# Reading a nanobody interface on a sigma factor

The target is a sigma-70 family RNA polymerase sigma factor from Planctomycetota: MQTHDWQVIVREYGPLVWQTAYRLLPNHADAADCFQETFLTALELSRRQQVRNLPGLLVRLATTRAIDRLRQKNRRSRSEPSDEEPQATGADPLDQLEAEDLAIQLREAIADLPAQEAKVFCLRYLSELSYRQIARELQIGISAVGVSLHRAKARLRQSLAQTTVSSEVSDEQRR

The starting binder is a nanobody (VHH): DVQLQASGGGSVQAGGSLRLSCVASQNLSPNAVMGWYRQVPGSQRERVALIIPFLKKYAGSVEGRFTISRDNAKNSIYLQMNNLKPEDSAVYYCRAYDGRDYWGQGTQVTVSS

Folding the sequences together gives this model.
Amino acid sequence: MQTHDWQVIVREYGPLVWQTAYRLLPNHADAADCFQETFLTALELSRRQQVRNLPGLLVRLATTRAIDRLRQKNRRSRSEPSDEEPQATGADPLDQLEAEDLAIQLREAIADLPAQEAKVFCLRYLSELSYRQIARELQIGISAVGVSLHRAKARLRQSLAQTTVSSEVSDEQRR
Amino acid sequence: DVQLQASGGGSVQAGGSLRLSCVASQNLSPNAVMGWYRQVPGSQRERVALIIPFLKKYAGSVEGRFTISRDNAKNSIYLQMNNLKPEDSAVYYCRAYDGRDYWGQGTQVTVSS
């Protein structure tokens, strides 16, 4: 594989990698670092083996790097509150804050997941890979993908249930 | 730019049902925060329901009666409203947030006693 082939690959797949990173790291500097590291790592891997699914590899690498960075930021943000506020777009400021808070809470909850659960969840729900594609990229069984997704969703529901808990039958004695 | 078009409003008697639809003109990110809001003239806009991947949240006043859902293939969200009450009468708006904020035009829901 030649150096000029990777220039073409970055141009062709750059948007995919950027979108993958930015979903988890909505900060230009962090997303750009993830973007660069993703392509550098993919280049290194391609020198050791033939890459049979380049888009899948790139999505996996970007997701993994973004989760790692998100975890680092989550630890730091708990020590130093951020003052960066989104701009109002014609809606009530309180309405704007709630939607952004949920997006932030989701990313924070992802940062608290065990690594495999975080990867499987992001690949399934943010990058829309099939169970088979995820199993292939992470080199785990399809049943392990399902178990990891089940556990991830359970942990995320618990983390995000702080404002409203969906009702469910809690007193089976009454029927 | 993304445009949201809401529809499905109308008049219904108390206890009745309506289904609201909101269609986006372009694909939105799977992790966009989407939802329904409502407003009565002279009052602040009220959050009714929000949806993100795998998770739904509702205002307490509609819990158990309303169901939000999303169909990514159709770039659409829905609000199934059952057991409607006169206090549910409002203009209903759909919203999408994915780092940029998009609002649909309202659709009127009127519930008669």

The site is mostly helical, with hydrophobic target residues such as Leu102, Leu106, Tyr125 and Leu160 among charged ones such as Arg23, Glu100 and Arg157. Numbering is sequential along each chain and follows no antibody scheme. All structures and binding effects here are computed, not measured. Each round modifies the parent sequence, the best design so far.

## Contacts around target Ala99, Leu102 and Leu160

Round 1. Would you expect V33L to loosen this binder's hold on the target?

Result: Yes, the predicted hold loosens. Binder Val33, in CDR1, rests against target Ala99 and Ala103, and with leucine there is no reliable pose. The fit against these small residues may leave little room for a longer side chain.

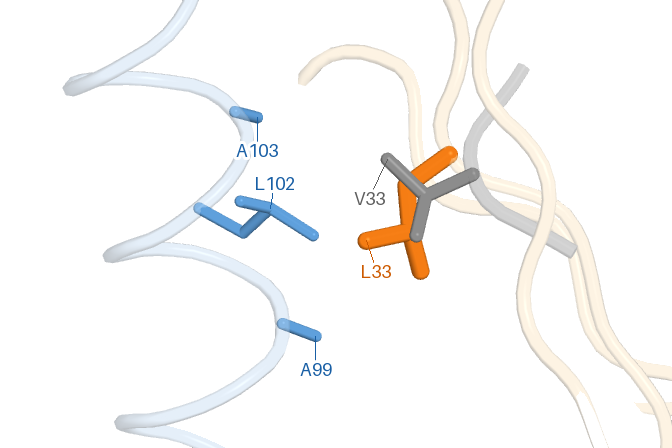
V33L near target Ala99, Leu102 and Ala103, with the old side chain gray, the new one orange and the target's residues blue. Here and below, any dashes link polar atoms that lie close in one sampled model; the discussion ignores those that don't recur across predictions.

Round 2. Is L55P positive, negative or null for affinity?

Result: Strongly negative, by prediction. In CDR2, binder Leu55 lies against target Leu160. The variant cannot be placed with confidence, perhaps because proline both shortens that hydrophobic reach and constrains the loop.

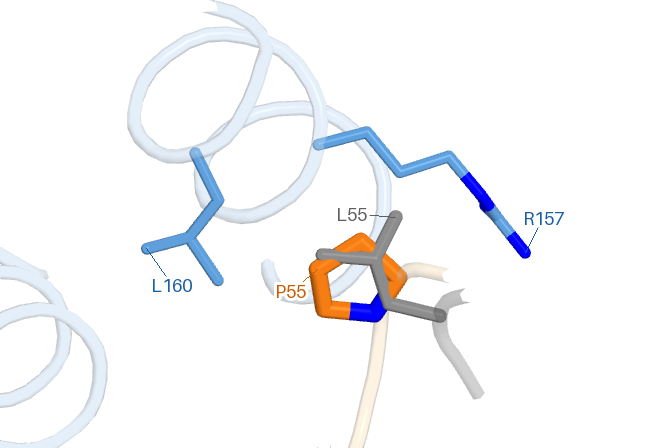
L55P, overlaid on the parent pose, near target Arg157 and Leu160.

Round 3. If we introduce L50M/I52Y/R95Y/D101L, should we expect the binder to improve?

Result: No, expect a decline. In the parent sequence, CDR2's Leu50 and Ile52 contact target Leu102, and Ile52 also meets Leu106. In CDR3, Arg95 hydrogen-bonds to target Gln96 and the Asp95 backbone, while Asp101 only grazes the target. With an uncertain pose, no single substitution can be blamed.

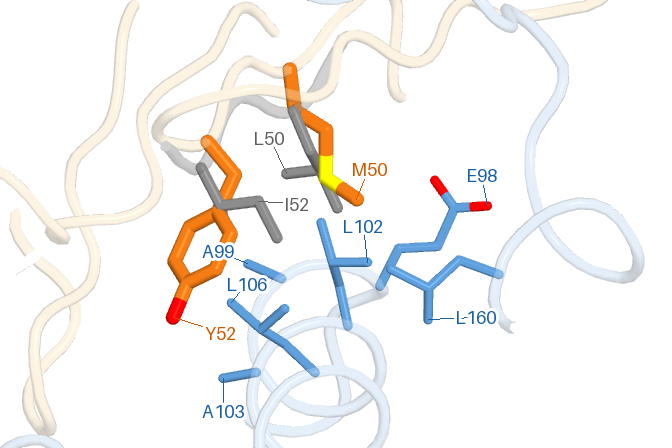
L50M/I52Y near target Ala99, Leu102 and Leu106.

Round 4. Does I52Y alone strengthen binding?

Result: No, predicted binding gets weaker. Binder Ile52 nestles against target Leu102 and Leu106, where an aromatic ring is plausibly too bulky, though no dependable pose confirms this.

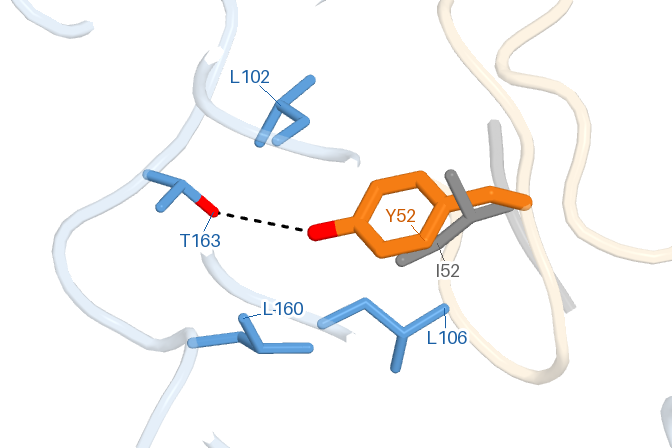
I52Y near target Leu102, Leu106 and Leu160.

Round 5. Would you expect S29N/L50V/K56R/Y97D to loosen the hold?

Result: Yes, the modelled hold loosens greatly. Binder Ser29 and Lys56 only skim the target, but Leu50 contacts target Leu102, and CDR3's Tyr97 lies on target Ala99 and Glu100, hydrogen-bonding to the latter. Aspartate might repel that glutamate, but the pose is unresolved and the substitutions cannot be separated.

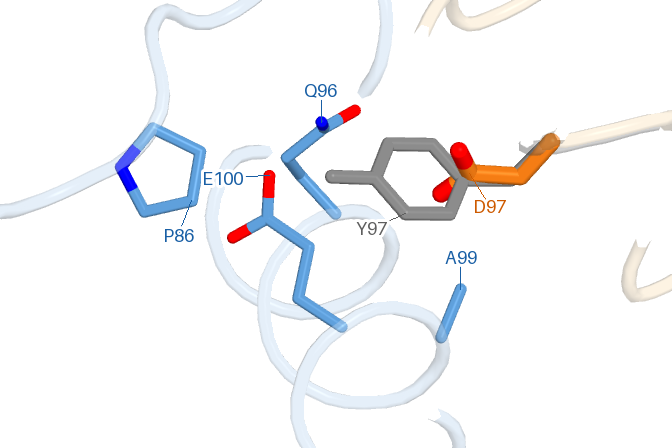
Y97D, overlaid on the parent pose, near target Ala99 and Glu100.

Round 6. How would you rate K57F for affinity: positive, negative or null?

Result: Positive, by prediction, and K57F joins the parent sequence. CDR2's Lys57 scarcely reaches target Leu102, whereas Phe57 packs against Leu102 and Thr164. A nonpolar ring probably suits this surface better than a charged amine. Contact with target Arg157 also shifts from binder Phe54 to Leu55.

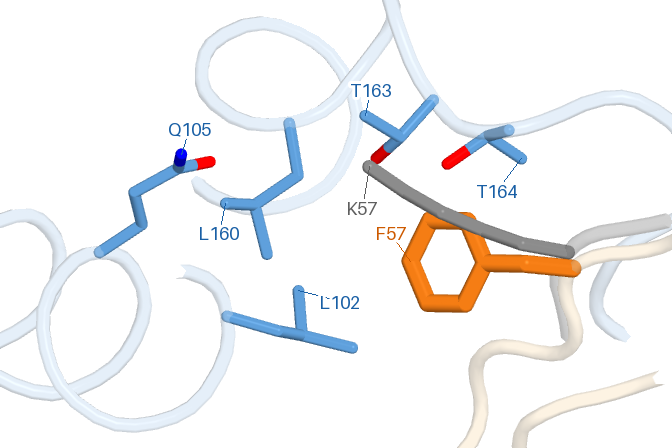
K57F near target Leu102, Leu160 and Thr164.

## CDR1 and the neighboring loops

Round 7. If we introduce N31Y, should the binder improve?

Result: No, expect a steep decline. Binder Asn31 hydrogen-bonds to the backbone of target Arg23 and sits against Arg23 and Leu126. The variant has no trustworthy pose; its ring may be too large for this niche.

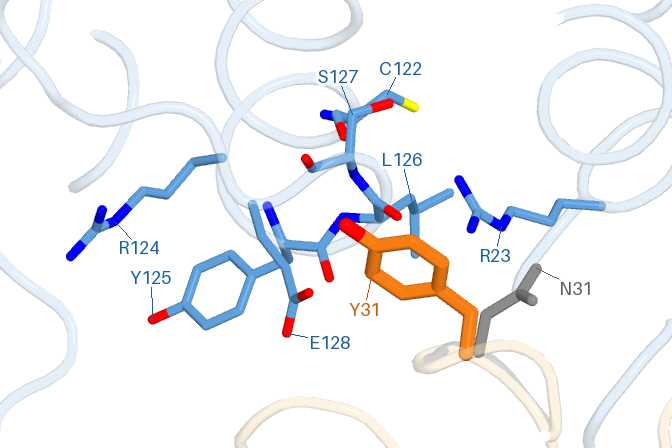
N31Y, overlaid on the parent pose, near target Arg23, Tyr125 and Leu126.

Round 8. Does S29A strengthen binding?

Result: Yes, predicted binding strengthens, and S29A is carried forward. Serine and alanine at this CDR1 position both merely brush target Arg23, so the contacts do not explain the gain.

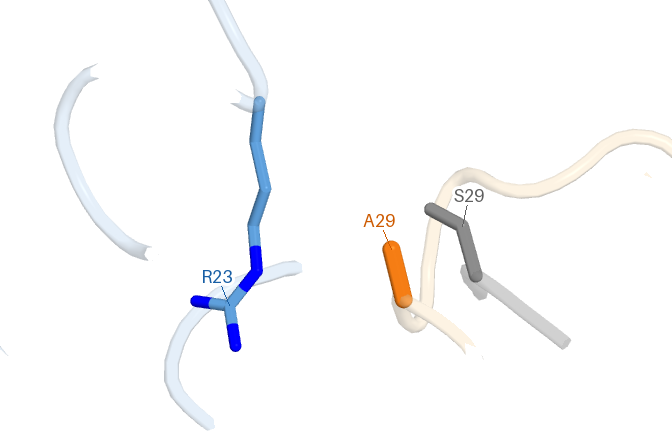
S29A near target Arg23.

Round 9. Would you expect I52F to loosen the hold?

Result: Yes, the computed hold loosens sharply. The fit of binder Ile52 against target Leu102 and Leu106 gives way to an uncertain pose. Since tyrosine also loses here, ring bulk is a likelier problem than polarity.

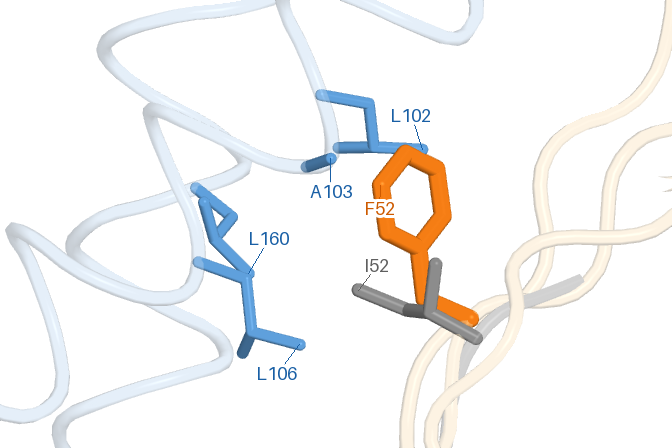
I52F, overlaid on the parent pose, near target Leu102 and Leu106.

Round 10. Is G99N positive, negative or null for affinity?

Result: The prediction is strongly negative. Binder Gly99 has no lasting target contact and the variant has no clear placement, so contacts offer no explanation. Glycine may permit a CDR3 shape that asparagine disfavors.

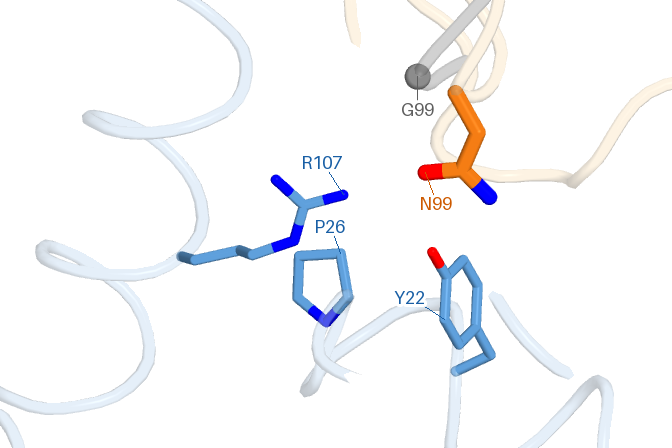
G99N, overlaid on the parent pose, near target Tyr22, Pro26 and Arg107.

## The patch around target Tyr125 and Leu126

Round 11. Should we expect P30S/N31S/L55I/Y58Q to improve the binder?

Result: No, expect a large decline. Binder Ser30 keeps proline's contact with target Leu126 and hydrogen-bonds to Glu128, but loses Arg23. Binder Ser31 keeps the backbone hydrogen bond but no longer packs against target Arg23 or Leu126. Binder Ile55 retains target Arg157 but loses Leu160, and position 58 stays out of steady contact. The lost packing plausibly outweighs the new hydrogen bond and a contact gained between binder Leu50 and target Leu102.

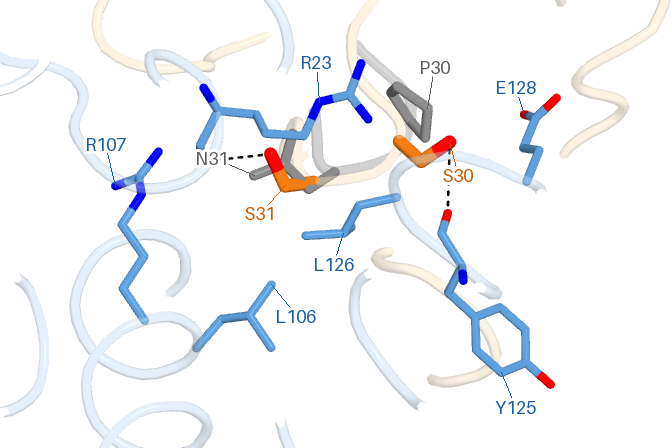
P30S/N31S near target Arg23, Leu126 and Glu128.

Round 12. Does F54L strengthen binding?

Result: No, predicted binding gets much weaker. CDR2's Phe54 sits among target Phe121, Tyr125, Lys153, Leu156 and Arg157. Leucine yields no convincing pose, suggesting that this pocket needs a broad aromatic face to fill it.

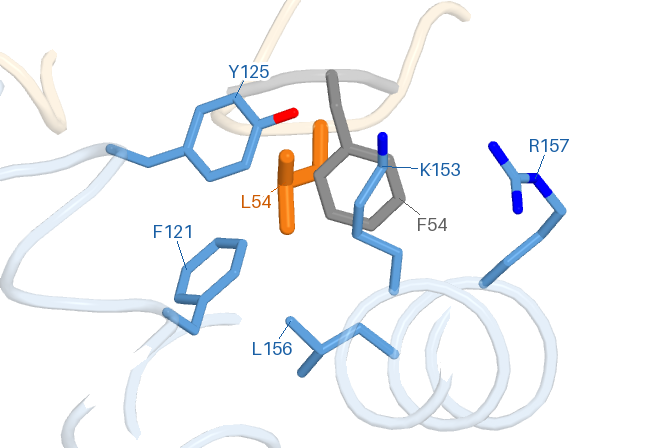
F54L, overlaid on the parent pose, near target Phe121, Tyr125 and Leu156.

## CDR3 and the target helix from Ala99 to Arg107

Round 13. Would you expect D101T to loosen the hold?

Result: No, the predicted hold is about the same, and the parent sequence stays. Binder Asp101 has no stable contact, and threonine only grazes target Thr89. Contacts appear elsewhere, from binder Tyr37 and Trp103 to target Asp95 and from binder Phe57 to target Leu160, without evident benefit.

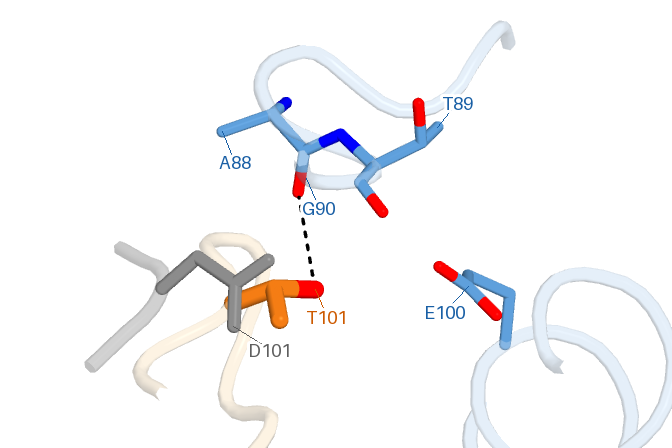
D101T near target Thr89 and Glu100.

Round 14. How would you rate Y97I for affinity: positive, negative or null?

Result: Strongly negative, as modelled. Binder Tyr97 now spans target Ala99, Glu100 and Ala103. The variant lacks a reliable pose, and a shorter, branched side chain probably cannot cover that stretch of helix.

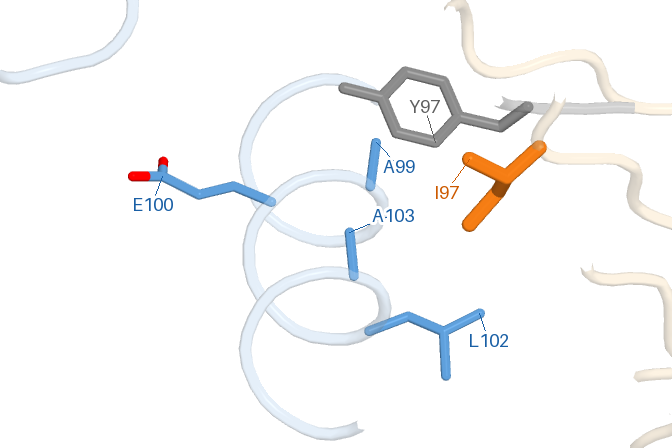
Y97I near target Ala99, Glu100 and Ala103.

Round 15. If we introduce L55M/A59H/R95S/Y97L, should the binder improve?

Result: No, expect a marked decline. Binder Ala59 and Arg95 make little or no contact at this stage, whereas Leu55 meets target Arg157 and Leu160. Losing the binder's Tyr97 ring is a reasonable suspect, given the previous round, but the pose is uncertain and the other substitutions may contribute.

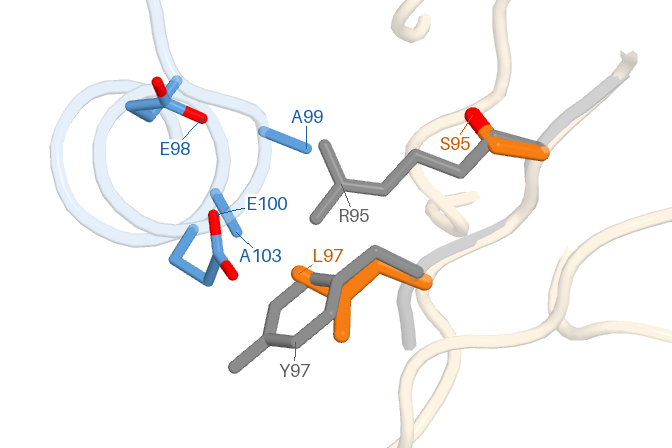
R95S/Y97L, overlaid on the parent pose, near target Ala99, Glu100 and Ala103.

Round 16. Does N31I/I52V/P53L/D101T strengthen binding?

Result: Yes, predicted binding strengthens, and the whole set is kept. Binder Ile31 gives up asparagine's contacts with target Arg23, keeps Leu126 and gains Leu106 and Arg107. Where binder Pro53 meets only target Tyr125, Leu53 also reaches Leu106, Phe121 and Leu126. Binder Val52 preserves contact with target Leu102 and Leu106, and Thr101 has no steady partner.

Elsewhere, binder Phe57 gains target Leu160, binder Pro30 leaves target Arg23 and Leu126, and binder Asn72 loses a hydrogen bond to target Glu128. Fuller hydrophobic packing plausibly outweighs these losses, though no one substitution can take the credit.

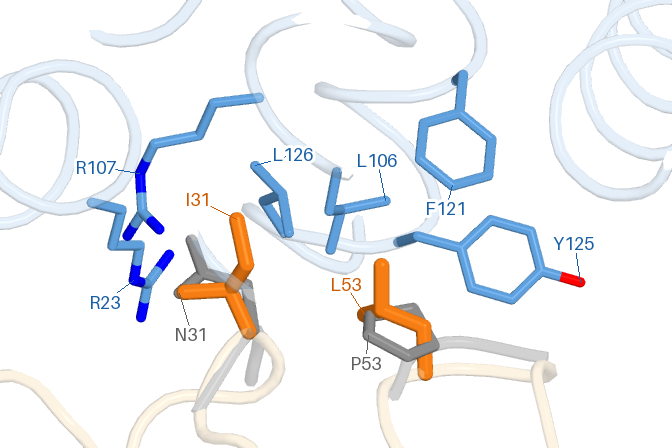
N31I/P53L near target Leu106, Arg107, Phe121, Tyr125 and Leu126.

## The whole interface

The best design carries S29A/N31I/I52V/P53L/K57F/D101T and is predicted to bind far better than the start, with a confidently modelled interface.

Its sequence is: DVQLQASGGGSVQAGGSLRLSCVASQNLAPIAVMGWYRQVPGSQRERVALIVLFLKFYAGSVEGRFTISRDNAKNSIYLQMNNLKPEDSAVYYCRAYDGRTYWGQGTQVTVSS

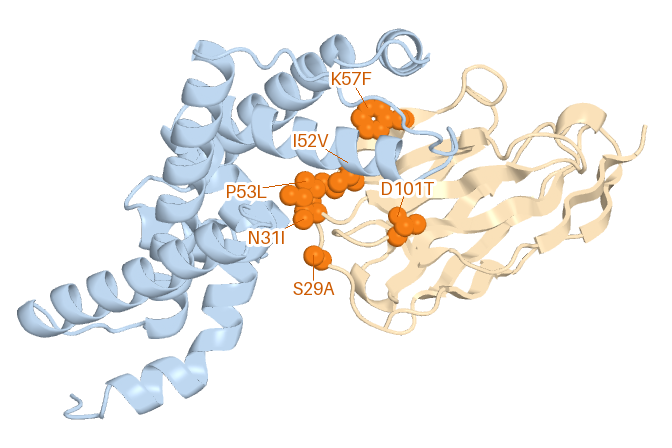
The final complex, with the target pale blue, the binder pale orange and side chains that differ from the start as orange spheres.

The predictions favor a hydrophobic CDR2 covering target Leu102, Leu106, Phe121, Tyr125 and Leu160. On the binder, that means phenylalanine at 54 and 57, leucine at 50, 53 and 55, and compact valine or isoleucine at 52. Binder Val33 and aromatic Tyr97 cover target Ala99 and Ala103, while binder Ile31 bridges target Leu106 and Leu126. Framework Glu63 adds a hydrogen bond to target Ser167. Alanine is favored at binder position 29 for unclear reasons, and Ile31, Val52 and Leu53 are supported only as a group.

On the binder, the predictions disfavor aromatic rings at 52, tyrosine at 31, leucine at 33, proline at 55, asparagine at 99, and aliphatic replacements for the rings at 54 and 97. Hydrophobic side chains appear to help only where their size and shape match the space available.